# Side-chain swaps in a minibinder against a DUF4329 protein

An arginine projects from the middle of a strand near the C-terminus of the target, a DUF4329 domain-containing protein from Enterobacteriaceae, offering a binder both a positive charge and a long aliphatic stem.

Target sequence: MFSPFIGPEKFSDPDTAALDALKKTNGQSICEDKEFAGLICMDNKKNYFATEANRGEEHESSPFDSPCPGSTVIATYHTHGAYSFGYADDFFSKRDVGVYEYNNVLGYLGTPGGEFKKTDKSGKELFSKKELTTVCRIHAN

Starting 89-residue minibinder: QLPEFLAEQDFAARTITVFRRIDGEWVKLYERPADRGMRLRAVDQIGDELFITLTVNGYIKRATVQRADYNPAGQKRAFDAALASPGVR

Backbone model:
Amino acid sequence: MFSPFIGPEKFSDPDTAALDALKKTNGQSICEDKEFAGLICMDNKKNYFATEANRGEEHESSPFDSPCPGSTVIATYHTHGAYSFGYADDFFSKRDVGVYEYNNVLGYLGTPGGEFKKTDKSGKELFSKKELTTVCRIHAN
Amino acid sequence: QLPEFLAEQDFAARTITVFRRIDGEWVKLYERPADRGMRLRAVDQIGDELFITLTVNGYIKRATVQRADYNPAGQKRAFDAALASPGVR
């Protein structure tokens, strides 16, 4: 018999930590049309974890409202809600890139098109992979 | 236990799909385009009625389907009626 230790799941690399967080949030982001955001942290053993996503607005998120606890900030992660007029929901925005440059961090994005994207600190897209749901699924009550 | 119905909105395909559970499998019952501004909000099954709630440009609209109409034509009629209604803000 063991007592569960409740803490964030940790990973050996930051891409995996970000993908895990975005897999857990992208569906809700699409359903609610809200940006969810948090950070990717590195602890002193070079294990990586995501902070709990916080709920933002349709076109705005605050990843630093979910700070890394006594650990190094590696990246932000956030989602874009579904298809708003005048916004590039499938791509990093100018505002997103500004956050990465100002804070000297990498960026991860989940899109309503189901893409898991990463940018470097200057906003250059490093990869885009179809890993996330594009579906808001609702079971009958 | 899984309920008898679920619905999905696929934002890549731009569809709303209603599924009925038949022999343990989700079977597509009805599918339609999801217009811009249309959002699937809820699916409720109460007695012999199925309620599918949407928002369309901020207005709440409900498709109501009786058990006798748990078929593609019944779903279509319910959606058409809901979308033709003025809705509730």

Nothing was measured here; all structures and outcomes were computed predictions.

That arginine, Arg137, lay beside the binder's Leu6 and Asp8 or Glu8 position, on a first strand that paired with the target through backbone hydrogen bonds from Thr134 to Ala140. The binder's fourth strand reached the target's Asp33, Ile138 and terminal Asn141. Each round applied swaps to the reference, the best design so far, which was replaced only when a variant improved on it.

1. The F11M variant was predicted to bind more strongly than the starting design. In the binder's loop, Phe11 had rested against the target's Ile30 and Ala82; methionine met Ile30 and Tyr83 and kept the backbone hydrogen bond to Thr134. A flexible hydrophobic chain may fit this patch better than a rigid ring. The swap was carried forward.

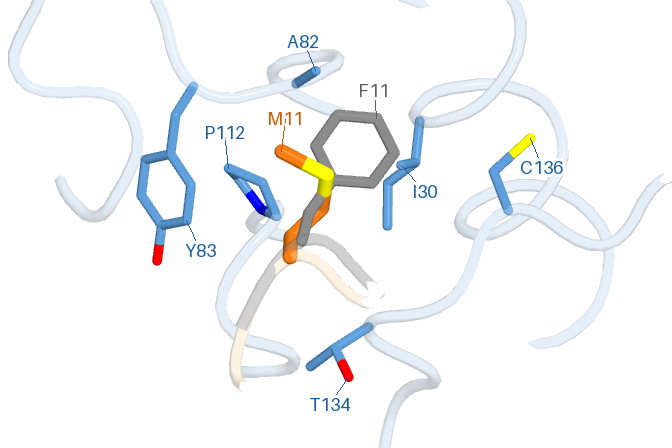
F11M, with the old side chain gray, the new one orange, and target residues including Ile30, Ala82 and Tyr83 blue. Each close-up shows one of several predicted models, with close polar atoms joined by dashes; the discussion ignores those that don't recur across predictions.

2. Carrying E8D/R36V, the design was probably a stronger binder than the reference. The binder's Asp8 preserved glutamate's packing against target Val135 and Arg137, along with the salt bridge to Arg137. Loop residue Arg36 had made no lasting contact, whereas valine settled against the target's Tyr83, Ser84 and Phe85. This new packing is a plausible explanation, although neither swap was tested alone. Both were kept.

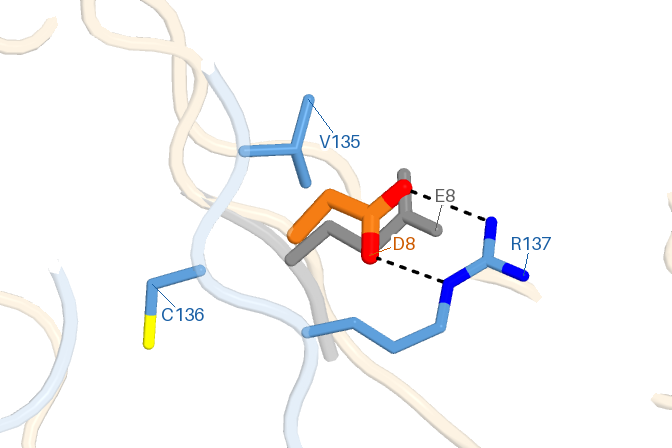
E8D beside target Val135, Cys136 and Arg137.

3. Against the reference, D44Y was predicted to leave binding essentially unchanged. On the fourth strand, Asp44 had hydrogen-bonded to target Asn141; tyrosine only grazed Ala140 and Asn141, and the binder's Gln45 lost its backbone bond to Asn141. These bonds at the target's terminus apparently contributed little.

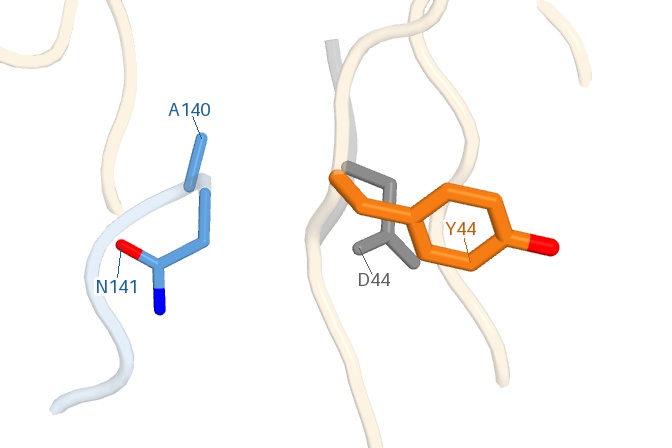
D44Y near target Ala140 and Asn141.

4. The Q45Y variant was modelled as binding about as strongly as the reference. This fourth-strand position held target Asn141 through its backbone, which tyrosine could do equally well. The binder's Pro3 lost contact with target His139 and Ala140 at no evident cost.

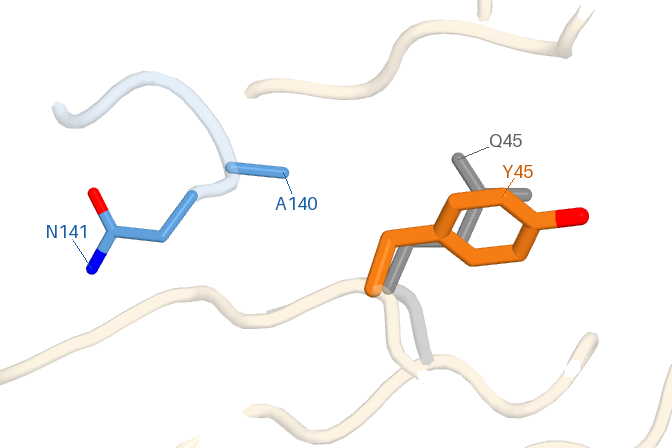
Q45Y with target Ala140 and Asn141.

5. With L6E/D10K, the design was expected to be a far weaker binder. On the first strand, Leu6 had covered target Arg137 and His139, while Asp10 had hydrogen-bonded to Thr134 and touched Val135. The variant could not be placed reliably, so its contacts were unknown. Charging a hydrophobic position, reversing the charge at position 10, or both may have disrupted the pairing.

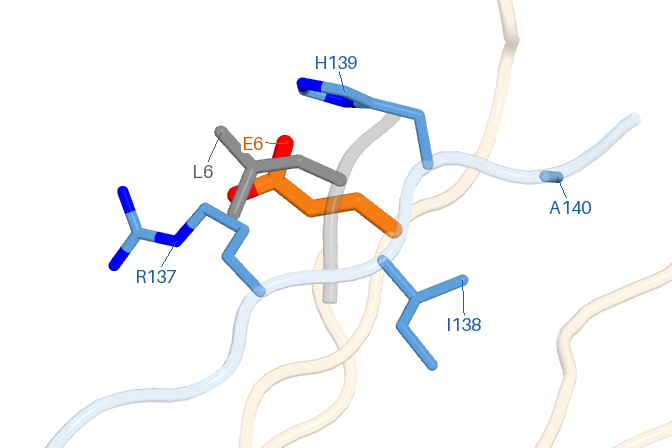
L6E and the target segment from Arg137 to Ala140.

6. Relative to the reference, D10Y/L40F was predicted to make a much poorer binder. It replaced the aspartate bonded to target Thr134 and the fourth-strand leucine lying against target Ile138. No dependable bound arrangement emerged. Either aromatic ring might have crowded the interface, but their effects could not be separated.

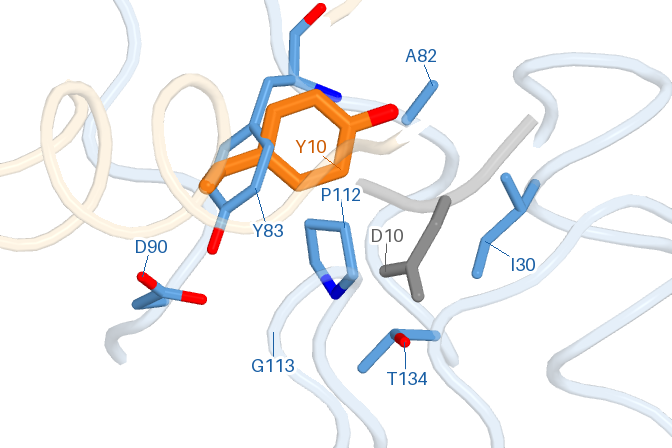
D10Y, superimposed on the earlier design's pose, among target residues including Ile30, Tyr83, Pro112 and Thr134.

7. Computed binding for V43L roughly matched the reference. On the fourth strand, valine had touched target Ile138 and Ala140; leucine retained Ala140 and the backbone bond to Asn141, while the binder's Gln45 lost its own bond to that residue. This edge of the site seemed to tolerate a longer aliphatic chain without rewarding it.

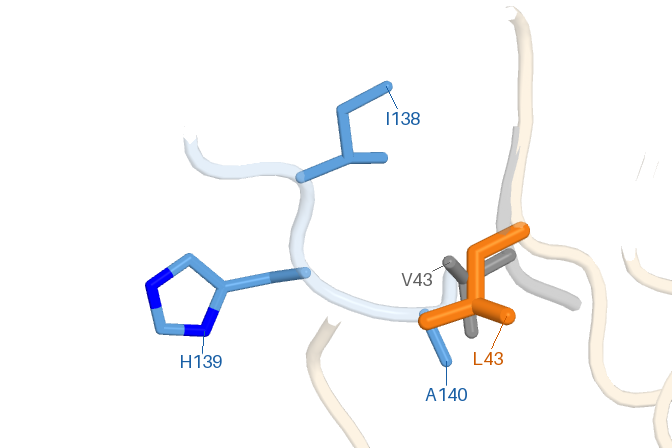
V43L beside target Ile138, His139 and Ala140.

8. Carrying M11R/F19I, the design was probably a far weaker binder. In the reference, Met11 nestled among target Ile30, Ala82, Tyr83 and Pro112. Arginine kept the backbone bond but lost Tyr83 and Pro112; the binder's Val36 also left Tyr83, and its Pro3 left His139 and Ala140. Position 19, on the second strand, only brushed target Arg137 before and after. A charge in a largely nonpolar patch seems the likelier cause, though F19I could have disturbed the binder's fold.

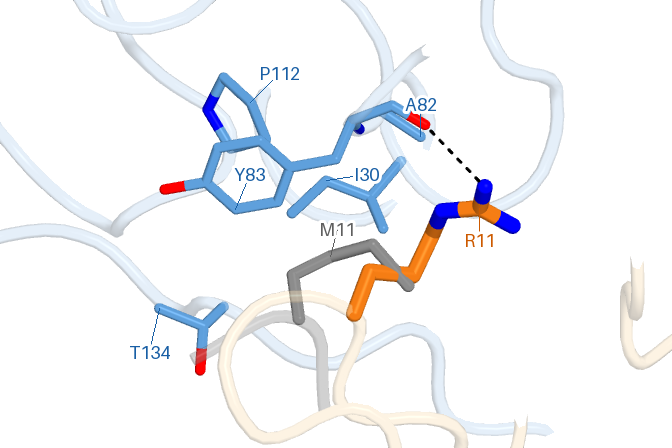
M11R among target Ile30, Ala82, Tyr83, Pro112 and Thr134.

9. Q9V was predicted to leave affinity about where it stood. Valine, well suited to strands, maintained glutamine's backbone bond to target Cys136. Added packing of the binder's Met11, Arg39 and Leu40 against target Thr134, Asp33 and Cys136, respectively, brought no clear benefit.

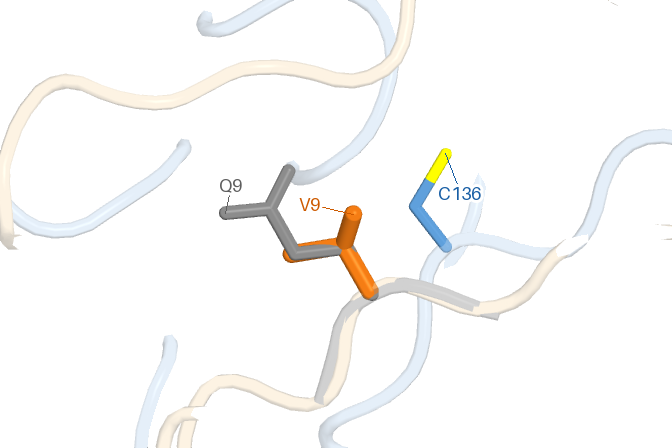
Q9V opposite target Cys136.

10. The L6D variant was computed to bind less strongly than the reference. Aspartate kept leucine's neighbours on the target, adding a salt bridge to Arg137 and a hydrogen bond to His139. Elsewhere in the binder, Asp8 lost its bridge to Arg137, while Phe19 gained packing on that arginine and Met11 on target Thr134. The new interactions perhaps failed to repay the cost of stripping water from a carboxylate.

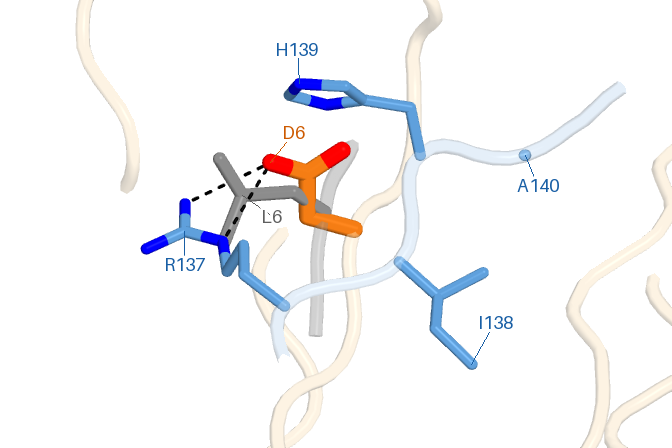
L6D alongside target Arg137, Ile138, His139 and Ala140.

11. With R39K/L40I, predicted binding was little different from the reference. On the fourth strand, Arg39 had hydrogen-bonded to the backbone of target Ile30 and Cys31 and formed a salt bridge with Asp33; lysine merely skimmed Ala82. Isoleucine preserved leucine's contact with target Ile138. The arginine's polar network thus appeared dispensable in this setting.

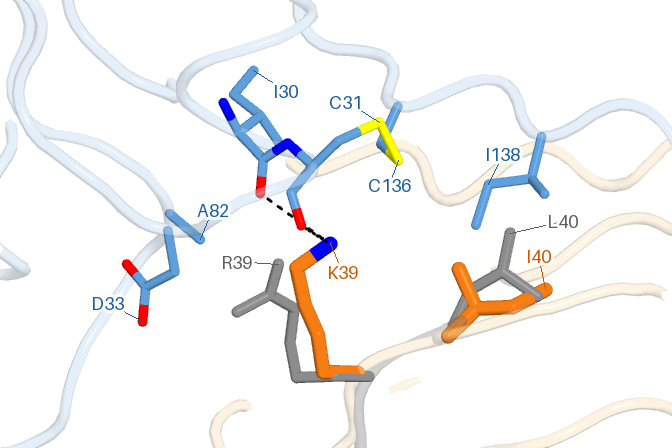
R39K/L40I with target residues including Ile30, Cys31, Asp33 and Ile138.

12. Against the reference, D8E/Q9R was predicted to leave binding much the same. Restoring glutamate retained the packing and the salt bridge at target Arg137, and Arg9 kept the backbone bond to target Cys136. The binder's Arg39 gained packing on Asp33, while its Asp44 lost the bond to Asn141. Either acid seemed acceptable, pointing to R36V as the likelier source of the gain in round 2.

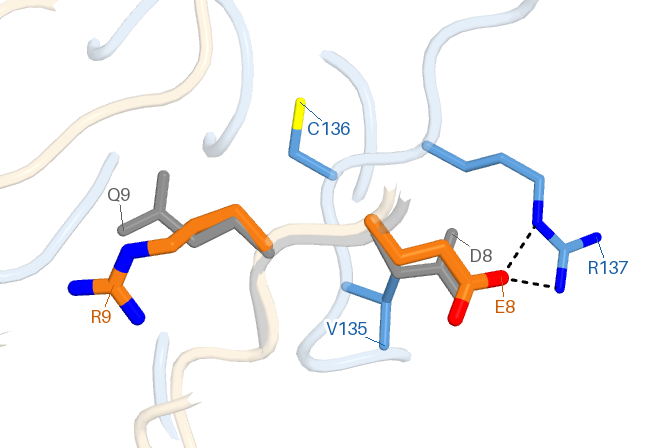
D8E/Q9R across from target Val135, Cys136 and Arg137.

13. The L6Q/Q9A variant was expected to bind about as well as the reference. Gln6 lay against target Arg137 and His139 as leucine had, and Ala9 maintained the backbone pairing. The binder's Met11 gained contact with Thr134, and its Pro3 lost Ala140. Set beside L6D, this suggested that position 6 accepts a neutral polar chain more readily than an acid.

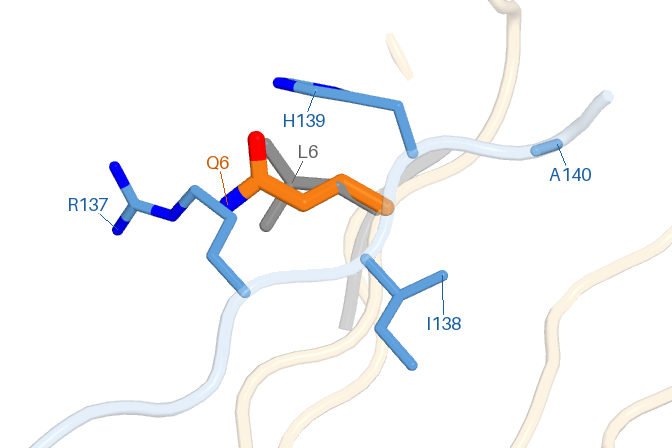
L6Q next to target residues including Arg137 and His139.

14. Carrying D8M/R41T, the design probably bound much as the reference did. Met8 gave up the salt bridge but still lay against target Val135 and Arg137. On the fourth strand, Arg41 had scarcely reached target Cys31 and Ile138, and threonine only grazed Ile138; the binder's Arg39 gained packing on Asp33. Packing may therefore suffice at position 8.

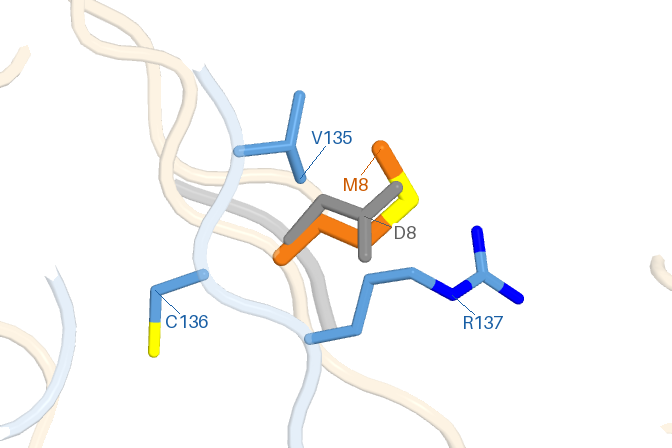
D8M facing target Val135, Cys136 and Arg137.

15. D10Q/R39A was predicted to yield a far poorer binder. Gln10 still hydrogen-bonded to target Thr134, but its packing shifted there from Val135, and Ala39 retained none of arginine's contacts. The binder's Ala12 also lost Thr134, and its Val36 lost Tyr83 and Ser84. Since round 11 had tolerated losing the arginine's network, suspicion fell on D10Q, although truncation to alanine may also have mattered.

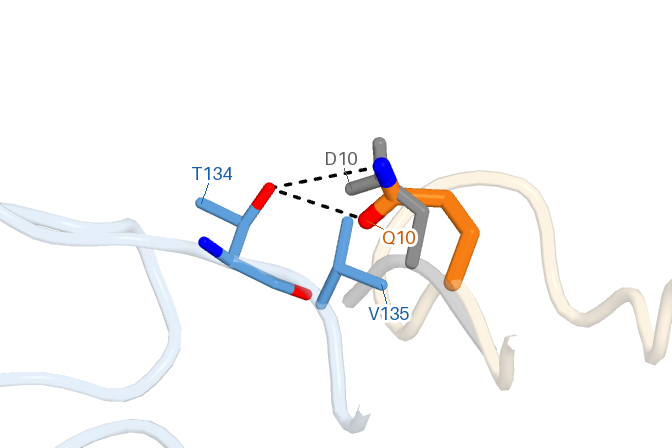
D10Q beside target Thr134 and Val135.

16. The V36T variant was modelled as binding about as strongly as the reference. Threonine, branched like valine, kept this loop against target Ser84 and Phe85 while losing Tyr83. Their similar shape may explain the tolerance.

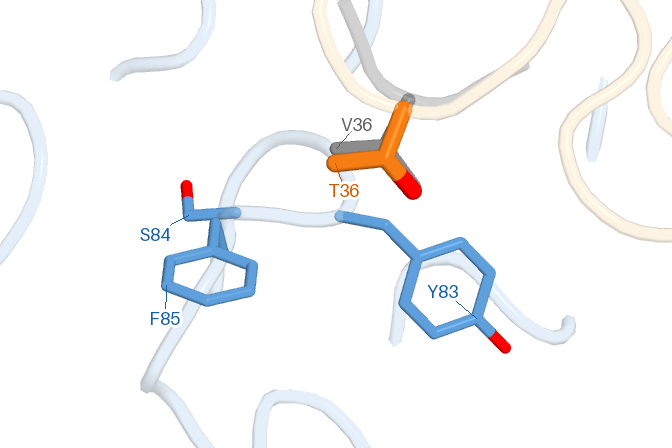
V36T with target Tyr83, Ser84 and Phe85.

The best design was the reference established in round 2, carrying E8D/F11M/R36V. It was predicted to bind far better than the starting design, with a confidently modelled interface.

Final sequence: QLPEFLADQDMAARTITVFRRIDGEWVKLYERPADVGMRLRAVDQIGDELFITLTVNGYIKRATVQRADYNPAGQKRAFDAALASPGVR

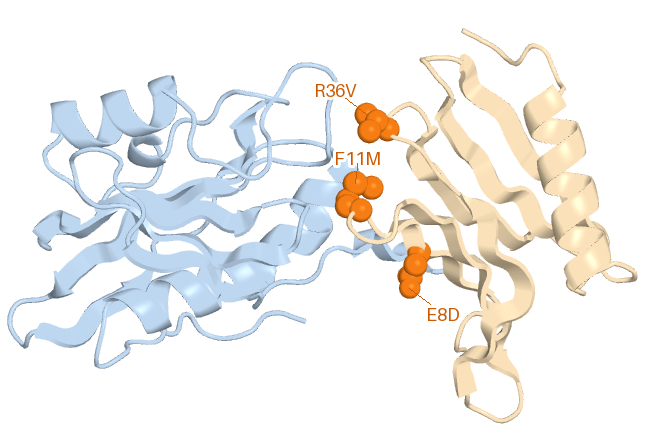
The final complex, with the target pale blue, the binder pale orange and the side chains changed by E8D/F11M/R36V as orange spheres.

Overall, the predictions favored a binder that pairs with the target's Thr134 to Ala140 segment through the backbone of positions 5, 7, 9 and 11. They preferred flexible, nonpolar methionine at 11, against target Ile30 and Tyr83, and apparently a compact branched residue at 36, against target Ser84 and Phe85. Binder position 6 suited leucine or glutamine, 8 an acid or methionine, and 40 leucine or isoleucine against target Ile138. Asp10 seemed worth preserving, since every replacement accompanied a large predicted loss, though always alongside another swap. Position 39 accepted arginine or lysine, and 9, 41 and 43 to 45 tolerated the swaps tried. The predictions argued against an acid at 6 and, less certainly because the swaps were paired, against arginine at 11, alanine at 39 and phenylalanine at 40.